The target is a DNA-binding transcriptional regulator from Clostridium with an XRE-family helix-turn-helix domain.

Target sequence: MINIGKNLKDYREKSNLTQQQVADAIGVSKGAIGHWENNVRSVNLVIIERLAKLYSTSASSLIGDENYKIKTSENVNLLDKIILDLANEGYFQDDKGFEDLDKSHKQILIGALNSHIKKILNK

Starting nanobody, numbered sequentially along the chain: QVQLQESGGGLVQAGGSLRLSCAASGRTFDINAMGWFRQAPGKEREFVAAIHLEFGVTKYVDSVKGRFTISRDNSKNTVYLEMNSLKPEDTAVYYCGASRKWLANDNALEEVNYWGQGTQVTVSS

Backbone model:
């Protein structure tokens, strides 16, 4: 079993970035970065791909080839999961929708949508 | 195939301010970071500041923190270095660098793929 959190931390430190800098860049809390790096929460593929861009690497290099194959083959609707996660954080209350999200959260959902499109088109 | 054009250098009194600009042209689509470096007479070129063009993350050498600010305008393919509270020891030729990778460490000179011609900054007492 490959330790994804250790890989995330190692790449962040090689990039000379603090958890706060990464959190600000990605649009998540510093706590979320810590939870992923300590394997407290699983990290979704959209976040992995954004971190890989930030750290100037590929997603498969960031988490390891076997973990990348597992993440891309998961039979889970990633878009639904991300929508539910945001709803649980309060982002869609009072008839608010996509257009009411900040830029960072819009980009996360756009990434999930693009991944879903690729999956449907068998890419 | 990327060209970098610096501007904004000059002579300024200690405590003063200058703003440097670096405009990138050519095949800029794979450039992920830009930064400023400086070389004082008789010294090696040193890192000053860097910015990630997509995510906006910045990094500074300790001697300029709080005084210098790097920023970007992606619509113009341009980065800026706002230099405040200038000191005589800031006197140097300032070079713009562009990289296909994030400029992660203080020895990022090896990561720079393209260099500008440099612009002189002189701070008098």
């Amino acid at each position: 079993m490959i330790n994804i959190g250790k890989n995330l931390k190692d790449y962040r430190e090689k990039s000379n970035l603090t958890q706060q800098q990464v959190a600000d860049a990605i649009g998540v809390s510093k706590g979320a970065i810590g939870h992923w790096e300590n394997n407290v929460r699983s990290v979704n593929l959209v976040i992995i791909e954004r971190l890989a861009k930030l750290y100037s690497t590929s997603a498969s290099s960031l988490i390891g080839d076997e973990n990348y194959k597992i993440k891309t083959s998961e039979n889970v609707n990633l878009l639904d999961k991300i929508i539910l996660d945001l709803a649980n954080e309060g982002y869609f209350q009072d008839d608010k929708g996509f257009e009411d999200l900040d830029k960072s959260h819009k980009q996360i959902l756009i990434g999930a949508l693009n991944s879903h499109i690729k999956k449907i088109l068998n890419k | 195939q990327v060209q970098l054009q610096e501007s904004g250098g000059g002579l300024v009194q200690a405590g003063g301010s200058l703003r440097l600009s670096c405009a990138a042209s050519g095949r800029t689509f794979d450039i992920n970071a830009m930064g400023w470096f400086r070389q004082a007479p008789g010294k090696e070129r040193e890192f000053v500041a860097a910015i990630h063009l997509e995510f906006g993350v910045t990094k500074y050498v300790d001697s300029v923190k709080g005084r210098f600010t790097i920023s970007r305008d992606n619509s113009k393919n341009t980065v800026y270095l706002e230099m405040n509270s200038l000191k005589p020891e800031d006197t140097a030729v300032y070079y713009c660098g562009a990289s296909r990778k994030w400029l992660a460490n203080d020895n990022a000179l090896e990561e720079v793929n393209y260099w500008g011609q440099g612009t002189q900054v002189t701070v008098s007492s």

All structures and outcomes here are computed predictions, not measurements.

Assuming the binder acquires K101Y, its complex with the target is predicted to be far less stable. K101, in CDR3, rests against the target's S56. With tyrosine there, the binder has no reliably modelled placement. A rigid aromatic ring may be a poor substitute for the flexible, charged lysine, and the starting design remains the current lead.

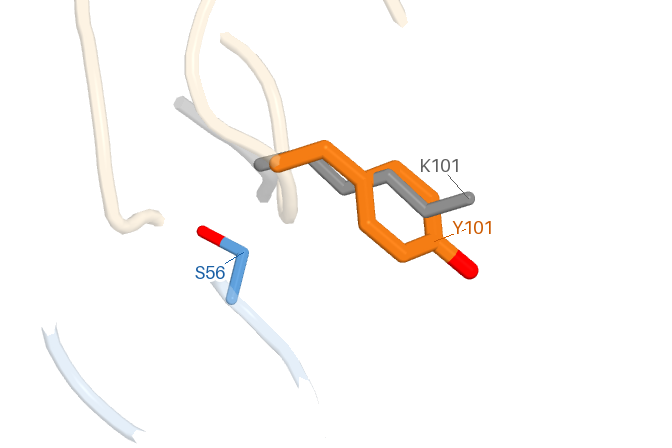
K101Y beside target S56, with the old side chain in gray, the new one in orange and the target in blue. These views use one predicted model apiece and draw its polar contacts as dashes; the text counts only contacts that most of the models share.

In the second trial, the K101T variant's predicted grip on the target is much looser than before. Threonine is small, yet it too leaves the binding mode uncertain, so excess bulk cannot explain both results. Lysine's reach, flexibility or charge probably matters beside target S56.

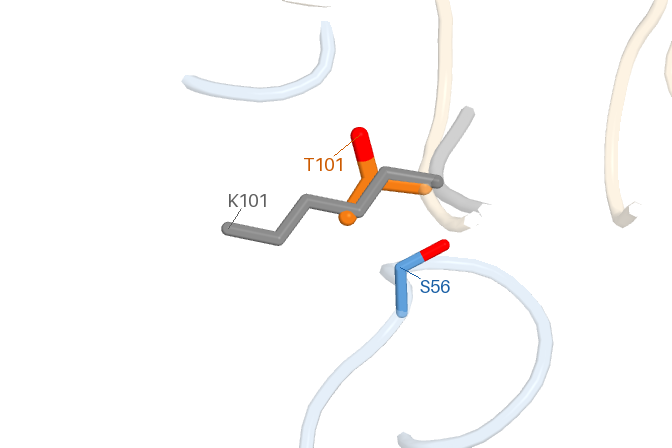
K101T beside target S56.

With H52L, predicted affinity falls far below that of the current lead. H52, in CDR2, only grazes the target's K53 and L54, but the leucine variant cannot be placed with confidence. Such light contact does not explain the loss; the histidine may help support its own loop.

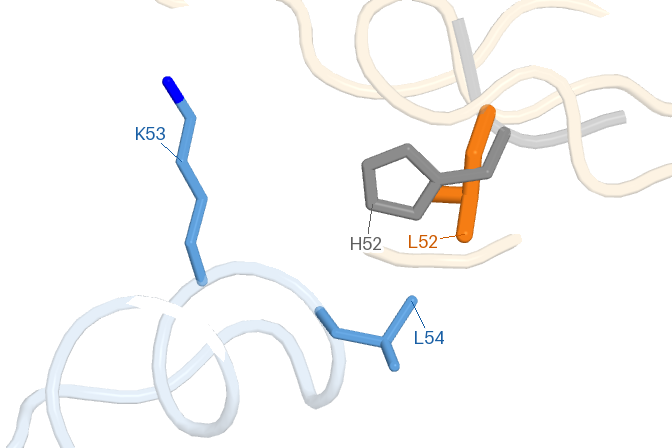
H52L near target K53 and L54.

Carrying F55L, the binder is predicted to underperform the current lead by a wide margin. F55, in CDR2, lies against the target's A25, K53 and L54, all in helices. Leucine is also hydrophobic, but it yields no dependable model of the complex, suggesting that this patch needs the broad, flat face of a ring.

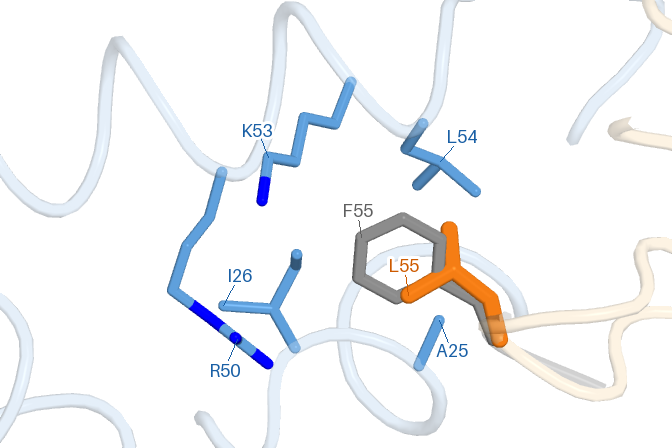
F55L, laid onto the earlier design's pose, with target A25, K53 and L54.

Introduced into the binder, F55I severely compromises the predicted affinity. The fit against target A25, K53 and L54 again gives way to an uncertain arrangement. Isoleucine branches closer to the backbone than leucine does, but neither shape seems to cover the surface as phenylalanine can.

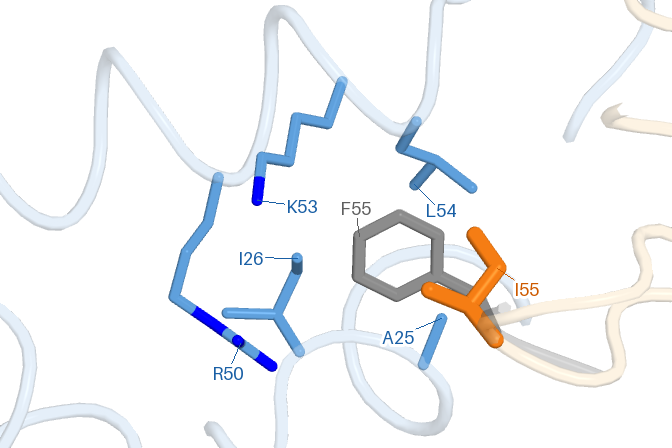
F55I, laid onto the earlier design's pose, with target A25, K53 and L54.

If the binder acquires K59H, the complex is expected to be more stable. K59, in CDR2, merely brushes N16 in a loop of the target, whereas histidine settles against it. The binder's V57, already touching target L17, also gains contact with Q21 and L54. The compact, polar ring may suit the asparagine's amide and let CDR2 sit more snugly. This variant becomes the current lead, and K59H is carried forward.

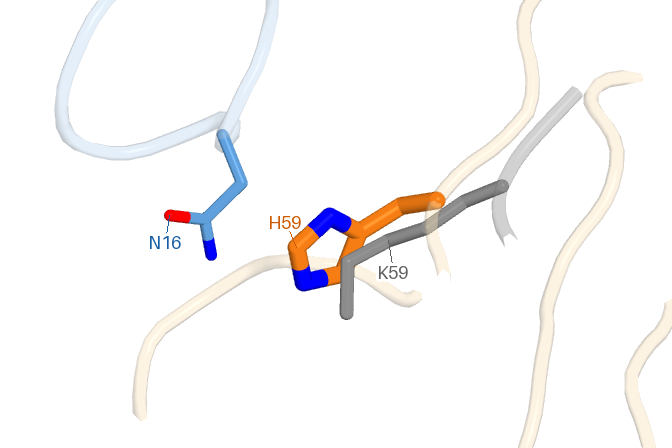
K59H beside target N16.

The E54R variant's modelled hold on the target is far weaker than the current lead's. E54, in CDR2, lies along the target's K53 and forms a salt bridge with it. Arginine replaces that attraction with a pairing of positive charges, a likely reason why no trustworthy binding arrangement emerges.

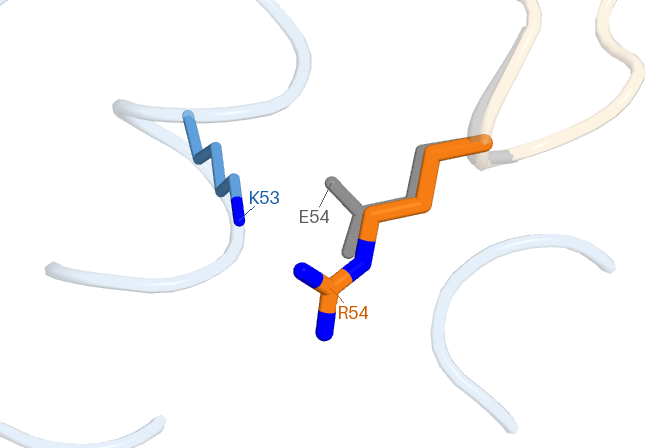
E54R, laid onto the earlier design's pose, with target K53.

For W102Y, predicted affinity is greatly diminished relative to the current lead. W102, in CDR3, nestles against the target's S15 and L17. Its side chain donates a hydrogen bond to the backbone of S15, while its own backbone bonds to target S56. The tyrosine variant has no convincing placement. Although aromatic, tyrosine is smaller and holds its donor elsewhere, so it probably cannot supply both the packing and the bond.

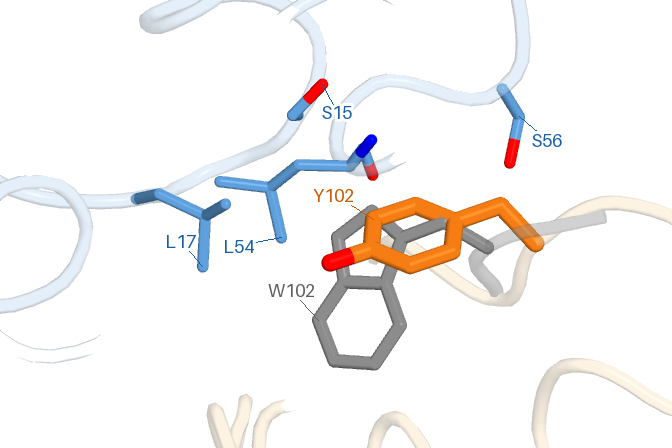
W102Y, laid onto the earlier design's pose, with target S15, L17 and S56.

With F55P, the binder is computed to perform far worse than the current lead, and its position on the target becomes uncertain. Like leucine and isoleucine, proline lacks the aromatic surface that meets target A25, K53 and L54. Its constrained backbone may also distort CDR2.

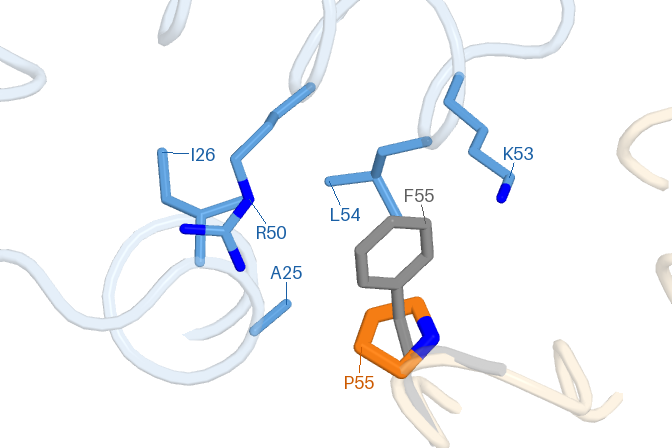
F55P, laid onto the earlier design's pose, with target A25, K53 and L54.

Introducing T58H lowers the predicted affinity. T58, in CDR2, hydrogen bonds to the target's Q21 through its backbone, and histidine keeps that bond. The contacts therefore do not explain the decline, though threonine may be better at holding the local backbone in shape.

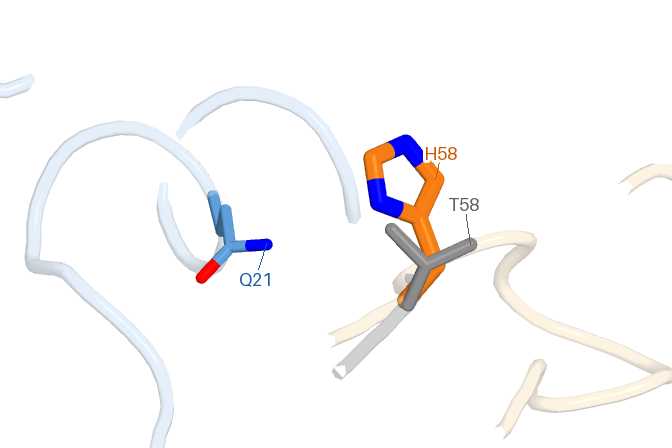
T58H beside target Q21.

Should the binder acquire V57T, the complex is predicted to be much less stable. In the current lead, V57 of CDR2 fits against the target's L17, Q21 and L54; threonine retains only the contact with L17. The two side chains are nearly the same shape, but threonine exchanges a methyl group for a hydroxyl. The loss thus points to a need for a nonpolar surface beside the target's leucines.

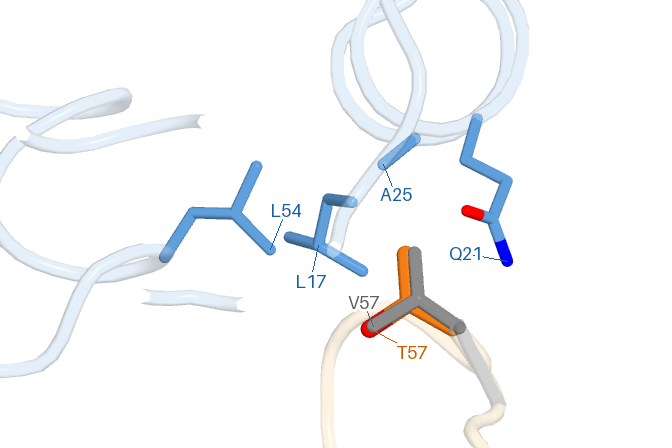
V57T among target L17, Q21, A25 and L54.

The N105W variant's predicted grip is looser than the current lead's. N105, in CDR3, skims the target's K14, and tryptophan skims N16 instead. The large ring finds no substantial packing to repay its bulk, although these faint contacts leave the cause of the decline unclear.

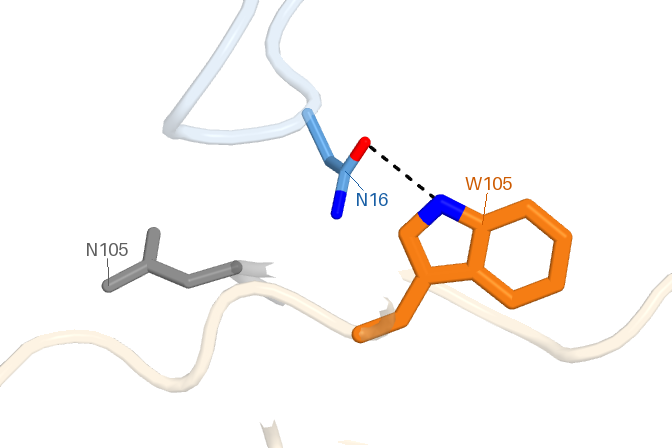
N105W near target N16, with the old binder laid onto the new pose.

With A104G, predicted affinity improves over the current lead. A104, in CDR3, touches the target's S15 and makes a backbone hydrogen bond to N16. Glycine gives up the S15 contact but keeps the bond, and the binder's D106 gains a hydrogen bond to the same N16. Removing the methyl group plausibly gives CDR3 the room or flexibility to bring D106 into place. The current lead now carries K59H+A104G.

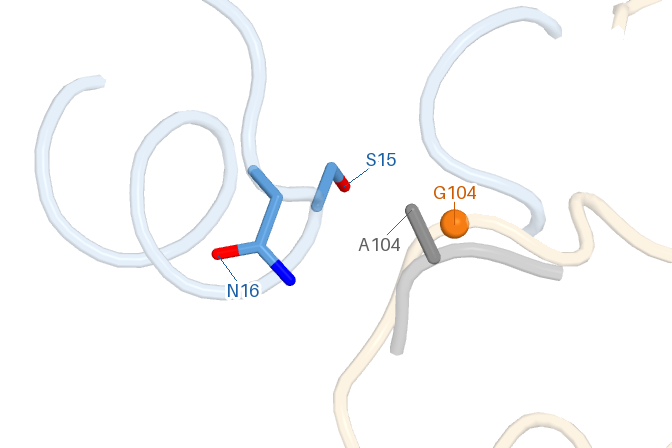
A104G beside target S15 and N16.

Given G104E, the binder is expected to fall far short of the current lead. Where glycine allows a backbone hydrogen bond to target N16, glutamate leaves the complex without a reliable model. A long, charged side chain is probably hard to accommodate where the two backbones run so close.

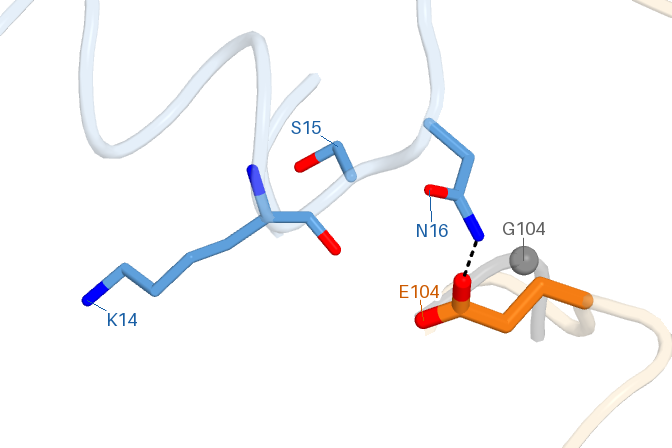
G104E near target K14, S15 and N16.

Introduced into the binder, G104N sharply reduces the predicted affinity. Asparagine forms a new hydrogen bond to the backbone of target K14, but both the position 104 backbone and the binder's D106 lose their bonds to target N16. The new bond appears to be a poor trade. Together with the alanine and glutamate results, this suggests that the position works best without a side chain.

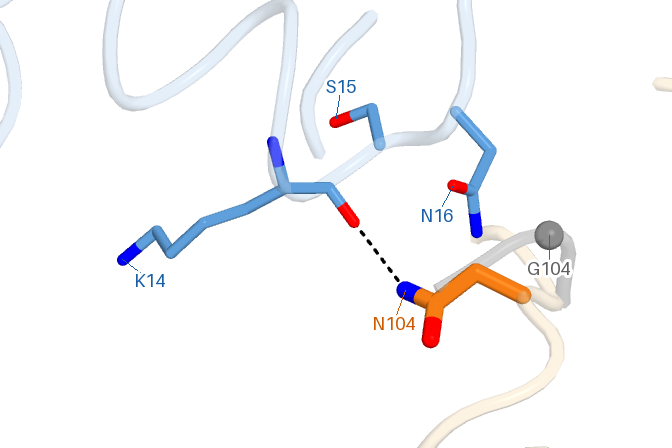
G104N near target K14, S15 and N16.

The best design overall is K59H+A104G, which is predicted to bind far better than the starting nanobody and has a confidently modelled interface.

Final sequence: QVQLQESGGGLVQAGGSLRLSCAASGRTFDINAMGWFRQAPGKEREFVAAIHLEFGVTHYVDSVKGRFTISRDNSKNTVYLEMNSLKPEDTAVYYCGASRKWLGNDNALEEVNYWGQGTQVTVSS

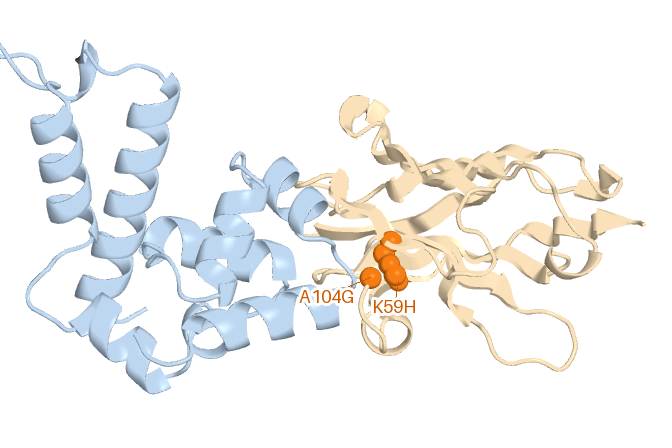
The final complex, with the target in pale blue, the binder in pale orange and the mutated positions 59 and 104 as orange spheres.

Against this target, the predictions favor a binder whose CDR2 covers the patch formed by target L17, Q21, A25, K53 and L54. That calls for an aromatic phenylalanine at binder position 55, a nonpolar valine at 57 and an acidic residue at 54 to pair with target K53. Threonine is preferred at 58, where the backbone bonds to target Q21. In CDR3, the predictions favor tryptophan at 102 for both packing and hydrogen bonding at target S15, and lysine at 101 beside target S56. Both loops meet at target N16, which is best served by histidine at binder position 59, glycine at 104 and a hydrogen-bonding aspartate at 106.

The changes to avoid are aliphatic replacements at binder position 55, a polar group at 57, a positive charge at 54, a smaller ring at 102 and added bulk at 104 or 105. Light contact is no guarantee that a residue can be replaced freely, and the predictions favor keeping the binder's H52 and N105 even though they scarcely reach the target.